# Antibody Fv substitutions against a hydrogenase target

The target is a small protein annotated as a hydrogenase, and the chain shown may be a single domain of it.

Target sequence: MCLAIPAKVLELNGNVAKVDFGQGVAREVNIMLVEAKVGDYVLVHAGYAIEKLDQKAAEESLNTWREILEQS

Starting Fv, heavy and light variable domains: VH: EVQLVQSGAEVKKPGESLKISCKGSGYNFLDYGIGWVRQMPGKGLEWMGMILIHIGITRYSPSFQGQVTISADKSITTAYLQWSSLKASDTAMYYCARVELNGFNMKLEPWGQGTLVTVSS VL: DIVMTQTPLSSPVTLGQPASISCRSSQSLFLFEFYTSLSWLQQRPGQPPRLLIYKASTRYSGVPDRFSGSGAGTDFTLKISRVEAEDVGVYYCMQSLQLPLTFGGGTKVEIK

A model of the two together, with the target as the first chain:
């Protein structure tokens, strides 16, 4: 739980979003802590979307995380 | 034996500042949140806000936004609730509770023993 | 904000008899799949609250099986099958679907 990971909101179903961490890595997260819409970028921590990101910050963060995921 | 131990009762005057504490033990403090709940004399429970400990993000109830500050010191596994200027209407019991950070299974357990704050002119 | 409405306000009960407490939310508390964001808390006189039930019907560890939760959507019930002296106190429902977290007004269970 040391890390907040950026992701893009793909779908909403009530108070849960399906989010994309990049390169086909998608998970359901609880969105109770933010007001999120499809297409928004969010930081994810412990199964929650905890903060919305602006577009530019999200793109930079996702590129960094894409590199990390490719090394696994 | 997961425990939350709160600081002792306070008697204050309007306009004074106050910082009360909630110390967690028996678990990994960074893996959970700490929430604060007010109970006015003879009344029910009101959620004030919470802190996600590791990353220091806070969320406040709109009723308490700007009225209190929630913070934590990770090195001593302690969360805080503070007022810059108390009002008589702040007289209440204040509880902390551990918040499970699981997006599908939120639990508030355990609760601290409470800190009675009395603000009188 | 999600408004939580509890009834009754007070439930005087003879020892060994059942008690039933209702909680209604102003909107559905369904999260997804099997998850419903409704908890029940017990506050004994002079004590902090403690968790009894989460996910509408799951008893927390160490909670006696005379406590049961049921319901879905907007209507929820806490039942105590046989009230014991130690069950005296105030019971609160709480929603954790969205912020701010909100509580019902409480139901006082007392021995008559």
């Amino acid at each position: 739980m040391c890390l907040a990971i950026p992701a893009k909101v793909l779908e909403l179903n009530g108070n849960v979003a399906k989010v994309d961490f990049g390169q086909g890595v998608a998970r359901e997260v609880n969105i109770m802590l933010v007001e999120a819409k499809v297409g928004d970028y969010v930081l994810v921590h412990a199964g929650y979307a905890i903060e919305k990101l602006d577009q530019k910050a999200a793109e930079e963060s996702l590129n960094t995380w894409r590199e990390i995921l490719e090394q696994s | 034996e997961v425990q939350l131990v709160q600081s002792g009762a306070e008697v204050k005057k309007p306009g004074e500042s106050l910082k009360i504490s909630c110390k967690g033990s028996g678990y990994n403090f960074l893996d959970y949140g700490i929430g604060w709940v007010r109970q006015m004399p003879g009344k029910g429970l009101e959620w004030m806000g919470m802190i996600l400990i590791h990353i220091g993000i806070t969320r406040y109830s709109p009723s308490f936004q700007g009225q209190v500050t929630i913070s934590a010191d990770k090195s001593i596994t302690t969360a805080y609730l503070q007022w810059s200027s108390l009002k008589a209407s702040d007289t209440a019991m204040y509880y902390c509770a551990r918040v499970e950070l699981n997006g599908f299974n939120m639990k508030l357990e355990p609760w601290g023993q409470g800190t009675l704050v009395t603000v009188s002119s | 904000d999600i408004v939580m409405t509890q009834t009754p306000l007070s439930s005087p009960v003879t020892l060994g008899q059942p008690a039933s407490i209702s909680c209604r939310s102003s909107q559905s508390l369904f999260l997804f799949e099997f998850y419903t964001s409704l908890s029940w808390l017990q506050q004994r006189p002079g004590q902090p609250p403690r968790l009894l039930i989460y996910k509408a019907s799951t008893r927390y560890s160490g909670v006696p099986d005379r406590f049961s939760g049921s319901g879905a959507g907007t209507d929820f019930t806490l039942k105590i099958s046989r009230v014991e002296a130690e069950d005296v106190g105030v019971y609160y429902c709480m929603q954790s679907l969205q912020l701010p977290l909100t509580f019902g007004g409480g139901t006082k269970v007392e021995i008559k």

The site on the target spans strands and loops. The strands supply V16, E28 to N30, H45, Y48, I50 and E51, while the loops supply M1 to A4, G14, N15, M32 to V34, A46 and G47. Numbering is sequential along each chain and follows no antibody scheme. Antibody residues are labelled heavy or light.

In the starting design, heavy CDR-H2 meets target M1, L33, H45 and I50, and CDR-H3 reaches target E28, N30, M32 and Y48. The light chain rests against target N15, V16 and M32. Each mutant is made from the best design so far, called the parent sequence, and compared with it. All structures and binding effects here are computed and have yet to be tested by experiment.

## Light L97R

Predicted affinity is about the same with arginine at this CDR-L3 position. Light L97 lies against target N15, and arginine keeps that contact while adding a hydrogen bond from its own backbone. Elsewhere, heavy M50, I57 and F104 pick up contacts with target L33, E51 and V29, respectively. These additions bring no clear benefit, so leucine stays.

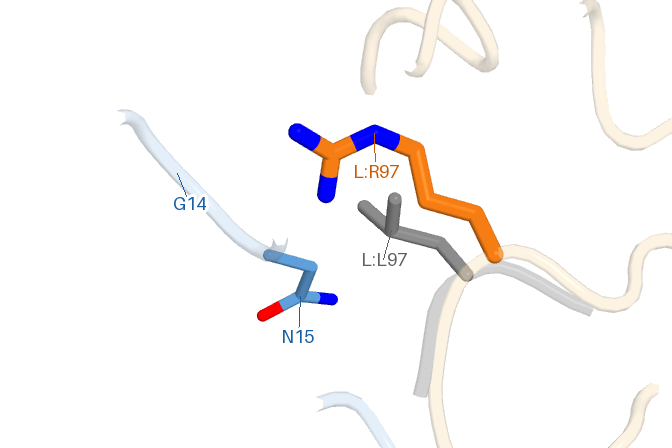
Light L97R beside target G14 and N15, with the old side chain in gray, the new one in orange and target residues in blue. The close-ups each come from a single predicted structure, whose polar contacts are dashed; the text counts only contacts that most of the models share.

## Light S96G

With glycine at this CDR-L3 position, the Fv is less likely to bind, by the model. Light S96 only grazes target M32, and the glycine cannot be placed with confidence, so the contacts do not explain the loss. Glycine may make the loop too flexible. Serine is retained.

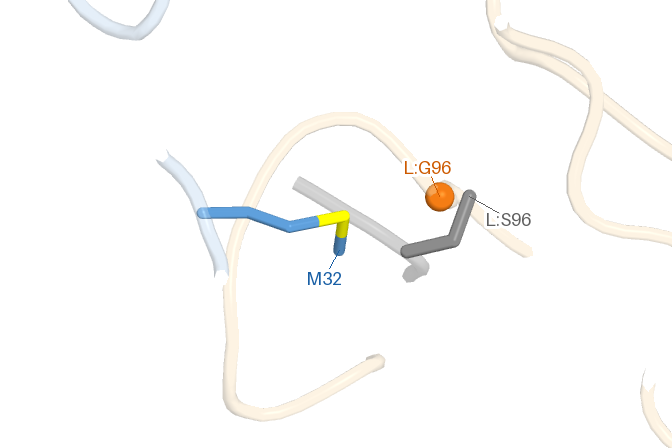
Light S96G near target M32.

## Heavy L52I

Exchanging leucine for its isomer in CDR-H2 leaves predicted affinity essentially unchanged. Heavy L52 makes marginal contact with target L33 and I50, and isoleucine does likewise while also brushing H45. Neither is closely packed in these models, which may be why moving the branch point matters little. The parent sequence keeps leucine.

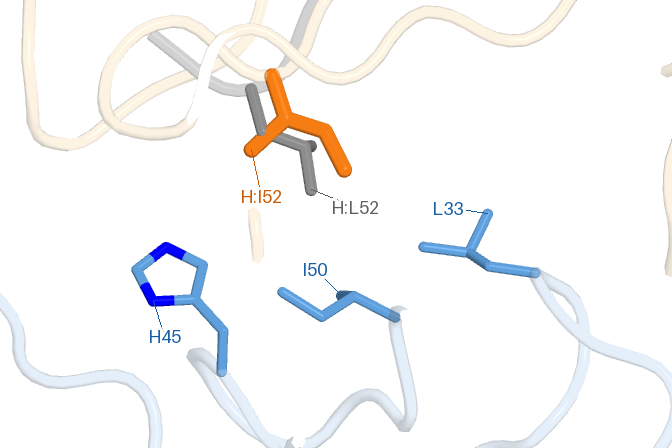
Heavy L52I with target L33, H45 and I50.

## Light F32K

Predicted affinity increases when lysine replaces this CDR-L1 phenylalanine. The aromatic ring only skims target V16, whereas light K32 forms a salt bridge with target E28. Heavy F104 also gains packing against target V16 and V29. The likely reason for the gain is that an underused hydrophobic group gives way to a charge that complements a nearby carboxylate. Light F32K joins the parent sequence.

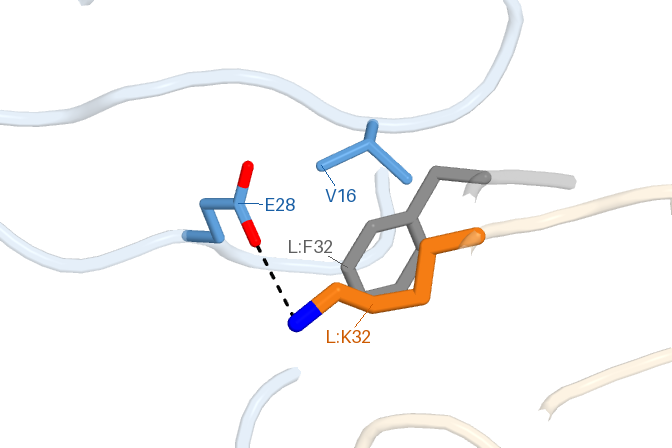
Light F32K with target V16 and E28.

## Light K32R

Arginine at the same position is about as likely to bind as lysine, by the model. Both form the salt bridge with target E28. This suggests that a positive charge on a long side chain matters more than the shape of the charged group. Lysine is carried forward.

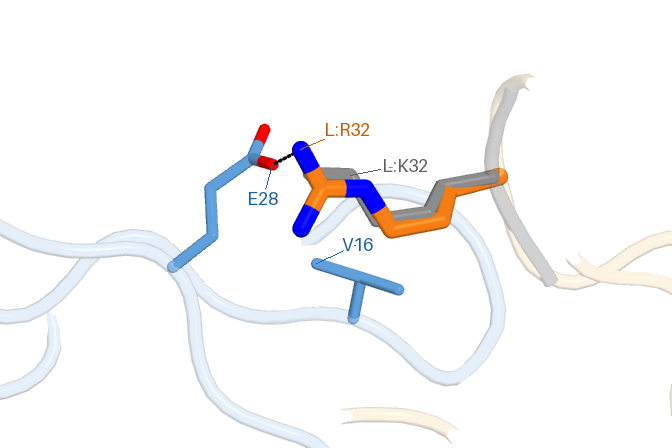
Light K32R with target V16 and E28.

## Heavy N105F

This CDR-H3 substitution has little effect on predicted affinity. Heavy N105 hydrogen-bonds to target Y48 through its backbone, and phenylalanine preserves that bond. A main-chain contact can survive a large change in side chain, which probably accounts for the tolerance. Asparagine remains.

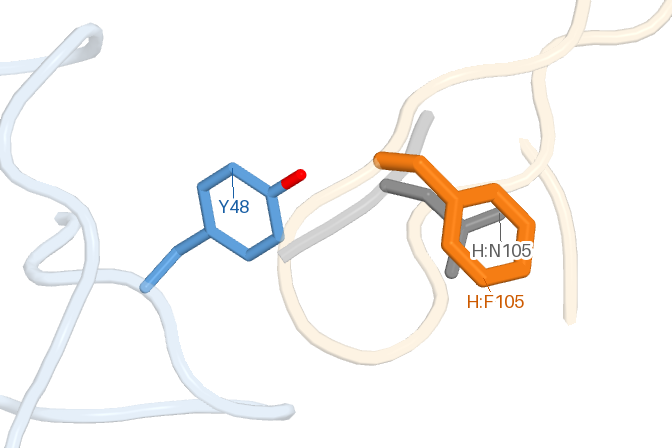
Heavy N105F beside target Y48.

## Heavy R59G

Removing this CDR-H2 side chain decreases predicted affinity. Heavy R59 hydrogen-bonds to the backbone of target L33 and I50, while glycine has no consistent contact with the target. Packing gained between heavy H54 and target L3, and between heavy M106 and target Y48, does not compensate. Arginine's reach and hydrogen-bond donors appear to tie the loop to separate segments of the target, and it is kept.

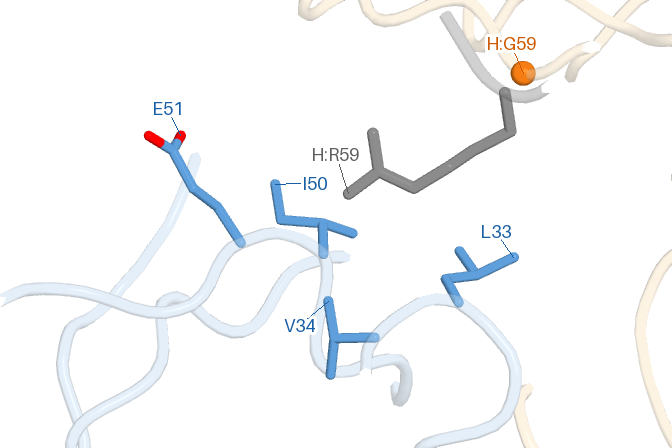
Heavy R59G with target L33, V34, I50 and E51.

## Heavy N102L

The model rates this CDR-H3 mutant as less likely to bind. In the parent sequence, heavy N102 has only glancing contact with target A46 and Y48, and the same is true of leucine. The contacts therefore leave the decrease unexplained, although asparagine may better suit the loop's shape or exposure to water. The substitution is dropped.

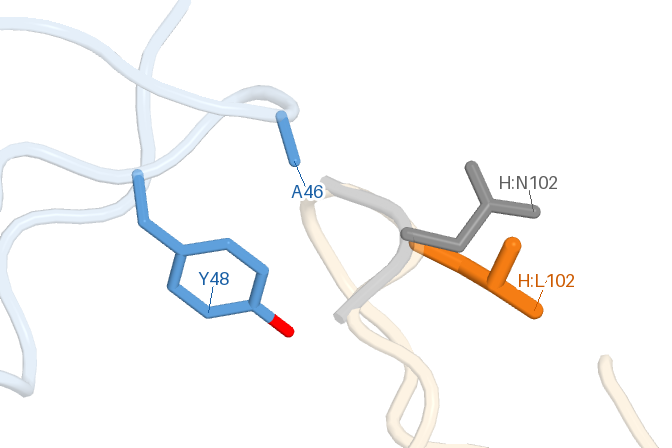
Heavy N102L near target A46 and Y48.

## Light Q98N

Predicted affinity holds steady when this CDR-L3 amide is shortened. Light Q98 barely reaches target M32, whereas asparagine hydrogen-bonds to target N15. Meanwhile, light L97 gains a backbone hydrogen bond to N15 but loses its packing there. The changes may offset each other, and glutamine stays.

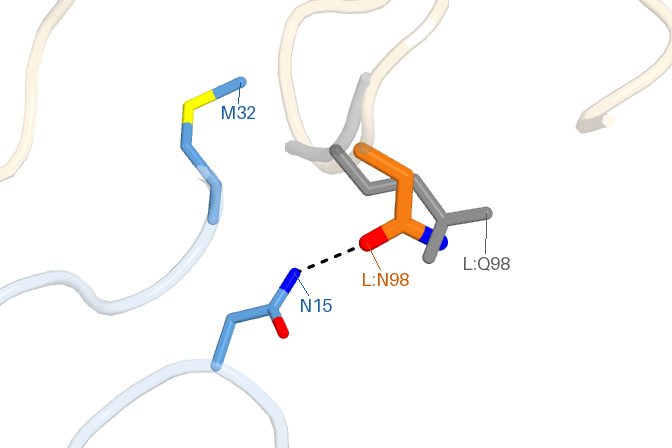
Light Q98N with target N15 and M32.

## Heavy L101V

Valine at this CDR-H3 position decreases predicted affinity. Both side chains pack against target Y48, and the mutant even gains a backbone hydrogen bond from heavy N102 to that tyrosine. No lost contact accounts for the result, but the shorter, beta-branched valine may cover the ring less well. Leucine is retained.

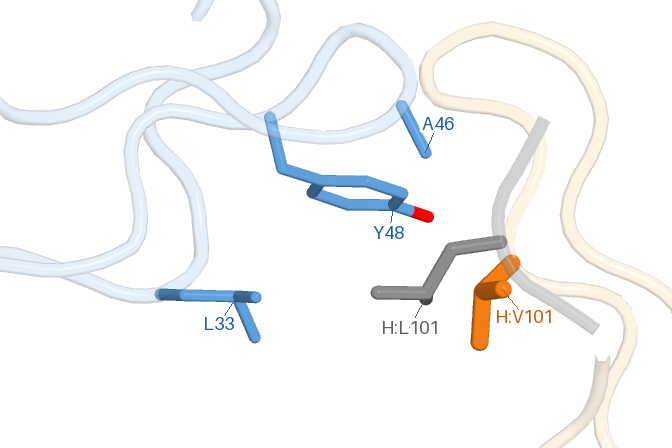
Heavy L101V with target L33, A46 and Y48.

## Light L99M

By the model, methionine in this part of CDR-L3 makes binding neither more nor less likely. Like light L99, it nestles against target M32 and L33. This nonpolar patch seems to accept either of these similarly sized hydrophobic side chains. The parent sequence is unchanged.

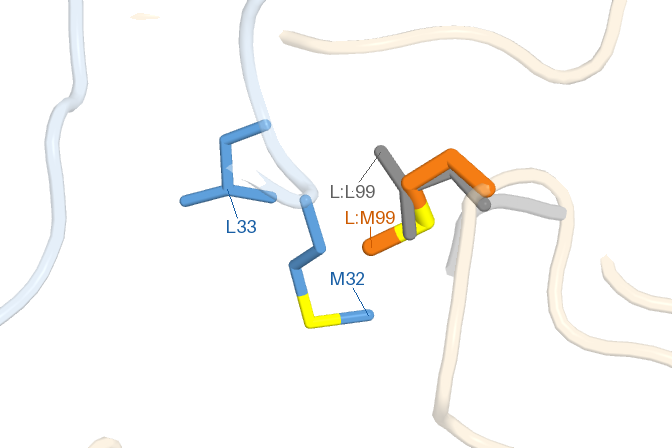
Light L99M beside target M32 and L33.

## Heavy H54Y

Tyrosine at this CDR-H2 position gives much the same predicted affinity. Heavy H54 sits at the limit of contact with target C2, and the larger ring packs against it. Closer contact with this residue alone apparently adds little, so histidine remains.

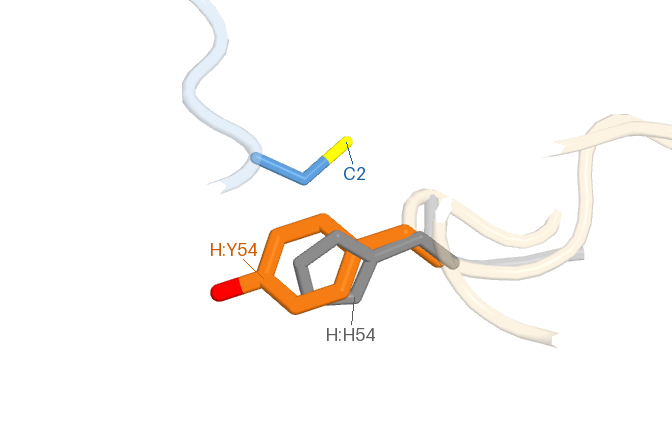
Heavy H54Y near target C2.

## Heavy I55P

Predicted affinity shows no clear change with proline at the next CDR-H2 position. Heavy I55 contacts target H45 and I50 in this comparison, while proline keeps only I50. Isoleucine's contact with H45 thus seems to contribute little. Proline is not adopted.

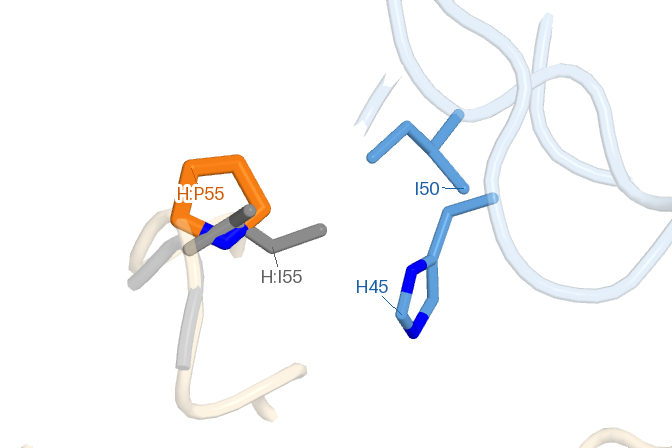
Heavy I55P with target H45 and I50.

## Light L97Y

With tyrosine at this CDR-L3 position, the Fv is more likely to bind, by the model. Leucine simply packs against target N15. Tyrosine keeps that packing, hydrogen-bonds to N15 through its own backbone, and uses its side chain to bond to the backbone of N15. Light L97R also offers the packing and the main-chain bond, without benefit, so the tyrosine hydroxyl and ring are the probable source of the gain, though that comparison uses an earlier parent sequence. Light L97Y is carried forward.

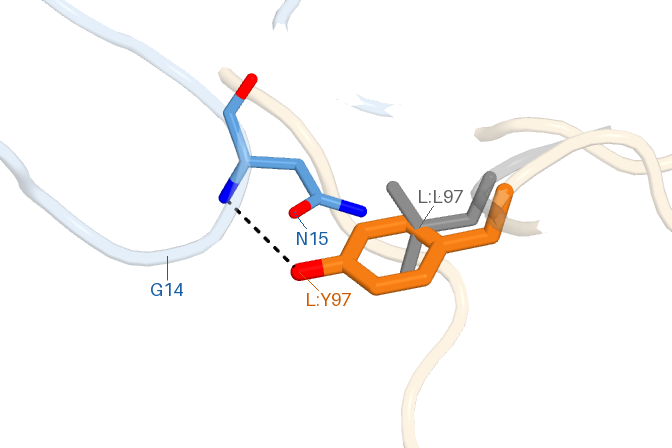
Light L97Y beside target G14 and N15.

## Heavy I55F

Phenylalanine in this CDR-H2 position increases predicted affinity. In the current parent sequence, heavy I55 packs only against target I50, whereas the ring spans target C2, A4, H45 and I50. It appears to fill space between the target's N-terminal loop and its strands. That reading also fits the neutral proline mutant, since neither proline nor isoleucine bridges the gap. Heavy I55F enters the parent sequence.

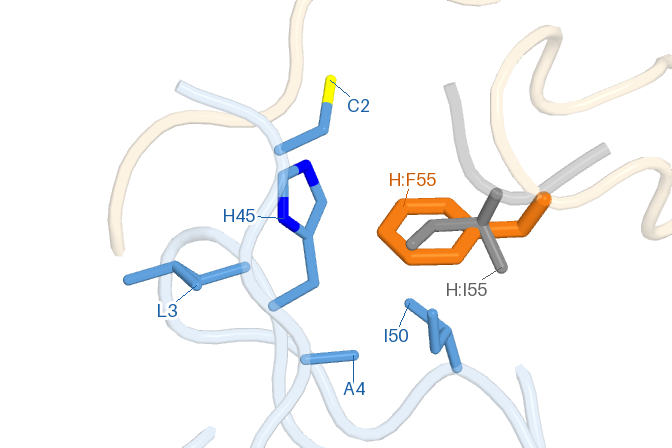
Heavy I55F with target C2, L3, A4, H45 and I50.

## Heavy I57V

Trimming this CDR-H2 side chain leaves predicted affinity about level. Heavy I57 rests on target I50, and valine contacts neighbouring E51 instead. One modest contact seems to replace another, and isoleucine is kept.

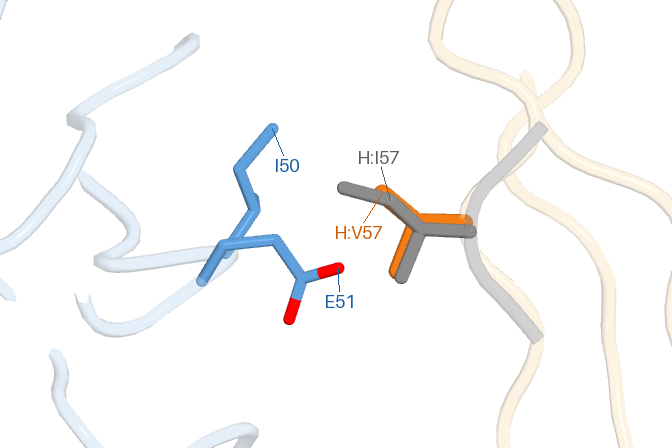
Heavy I57V with target I50 and E51.

## Light F32K/L97Y with heavy I55F

The best design of the series combines light F32K/L97Y with heavy I55F. Its predicted affinity is far higher than that of the starting Fv, and its interface is modelled with confidence.

Final sequence: VH: EVQLVQSGAEVKKPGESLKISCKGSGYNFLDYGIGWVRQMPGKGLEWMGMILIHFGITRYSPSFQGQVTISADKSITTAYLQWSSLKASDTAMYYCARVELNGFNMKLEPWGQGTLVTVSS VL: DIVMTQTPLSSPVTLGQPASISCRSSQSLFLKEFYTSLSWLQQRPGQPPRLLIYKASTRYSGVPDRFSGSGAGTDFTLKISRVEAEDVGVYYCMQSYQLPLTFGGGTKVEIK

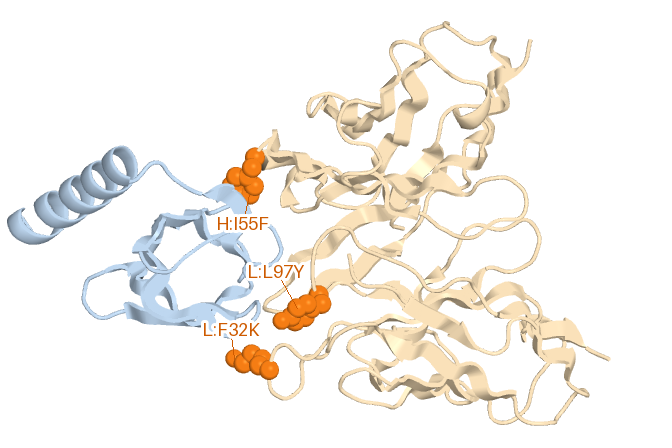
The whole final complex, with the target in pale blue, the Fv in pale orange and the side chains of light F32K/L97Y and heavy I55F as orange spheres.

## What the predictions favor against this target

On the heavy chain, the predictions favor an aromatic ring at position 55 that reaches target C2, A4, H45 and I50. They also favor arginine at heavy 59, which bonds to the backbone of target L33 and I50 and, in the final model, forms a salt bridge with E51. In CDR-H3, leucine is preferred at heavy 101, against target Y48, and asparagine at heavy 102. Heavy F104 covers target V16 and E28 to N30, although no mutant tests its importance.

On the light chain, the favored residues are lysine or arginine at 32, opposite target E28, and tyrosine at 97, against target N15. Either leucine or methionine at light 99 suits the nonpolar patch at target M32 and L33.

The substitutions to avoid, by the model, are glycine at heavy 59 or light 96, valine at heavy 101 and leucine at heavy 102. Light 96 and heavy 102 show that a residue with little target contact is not necessarily free to change. Heavy 52, 54, 57 and 105 and light 98 tolerate the alternatives tried, without clear gain. An added contact alone is often not enough: predicted affinity rises where the new side chain pairs with a charge, bonds to the target's backbone or spans a broader surface.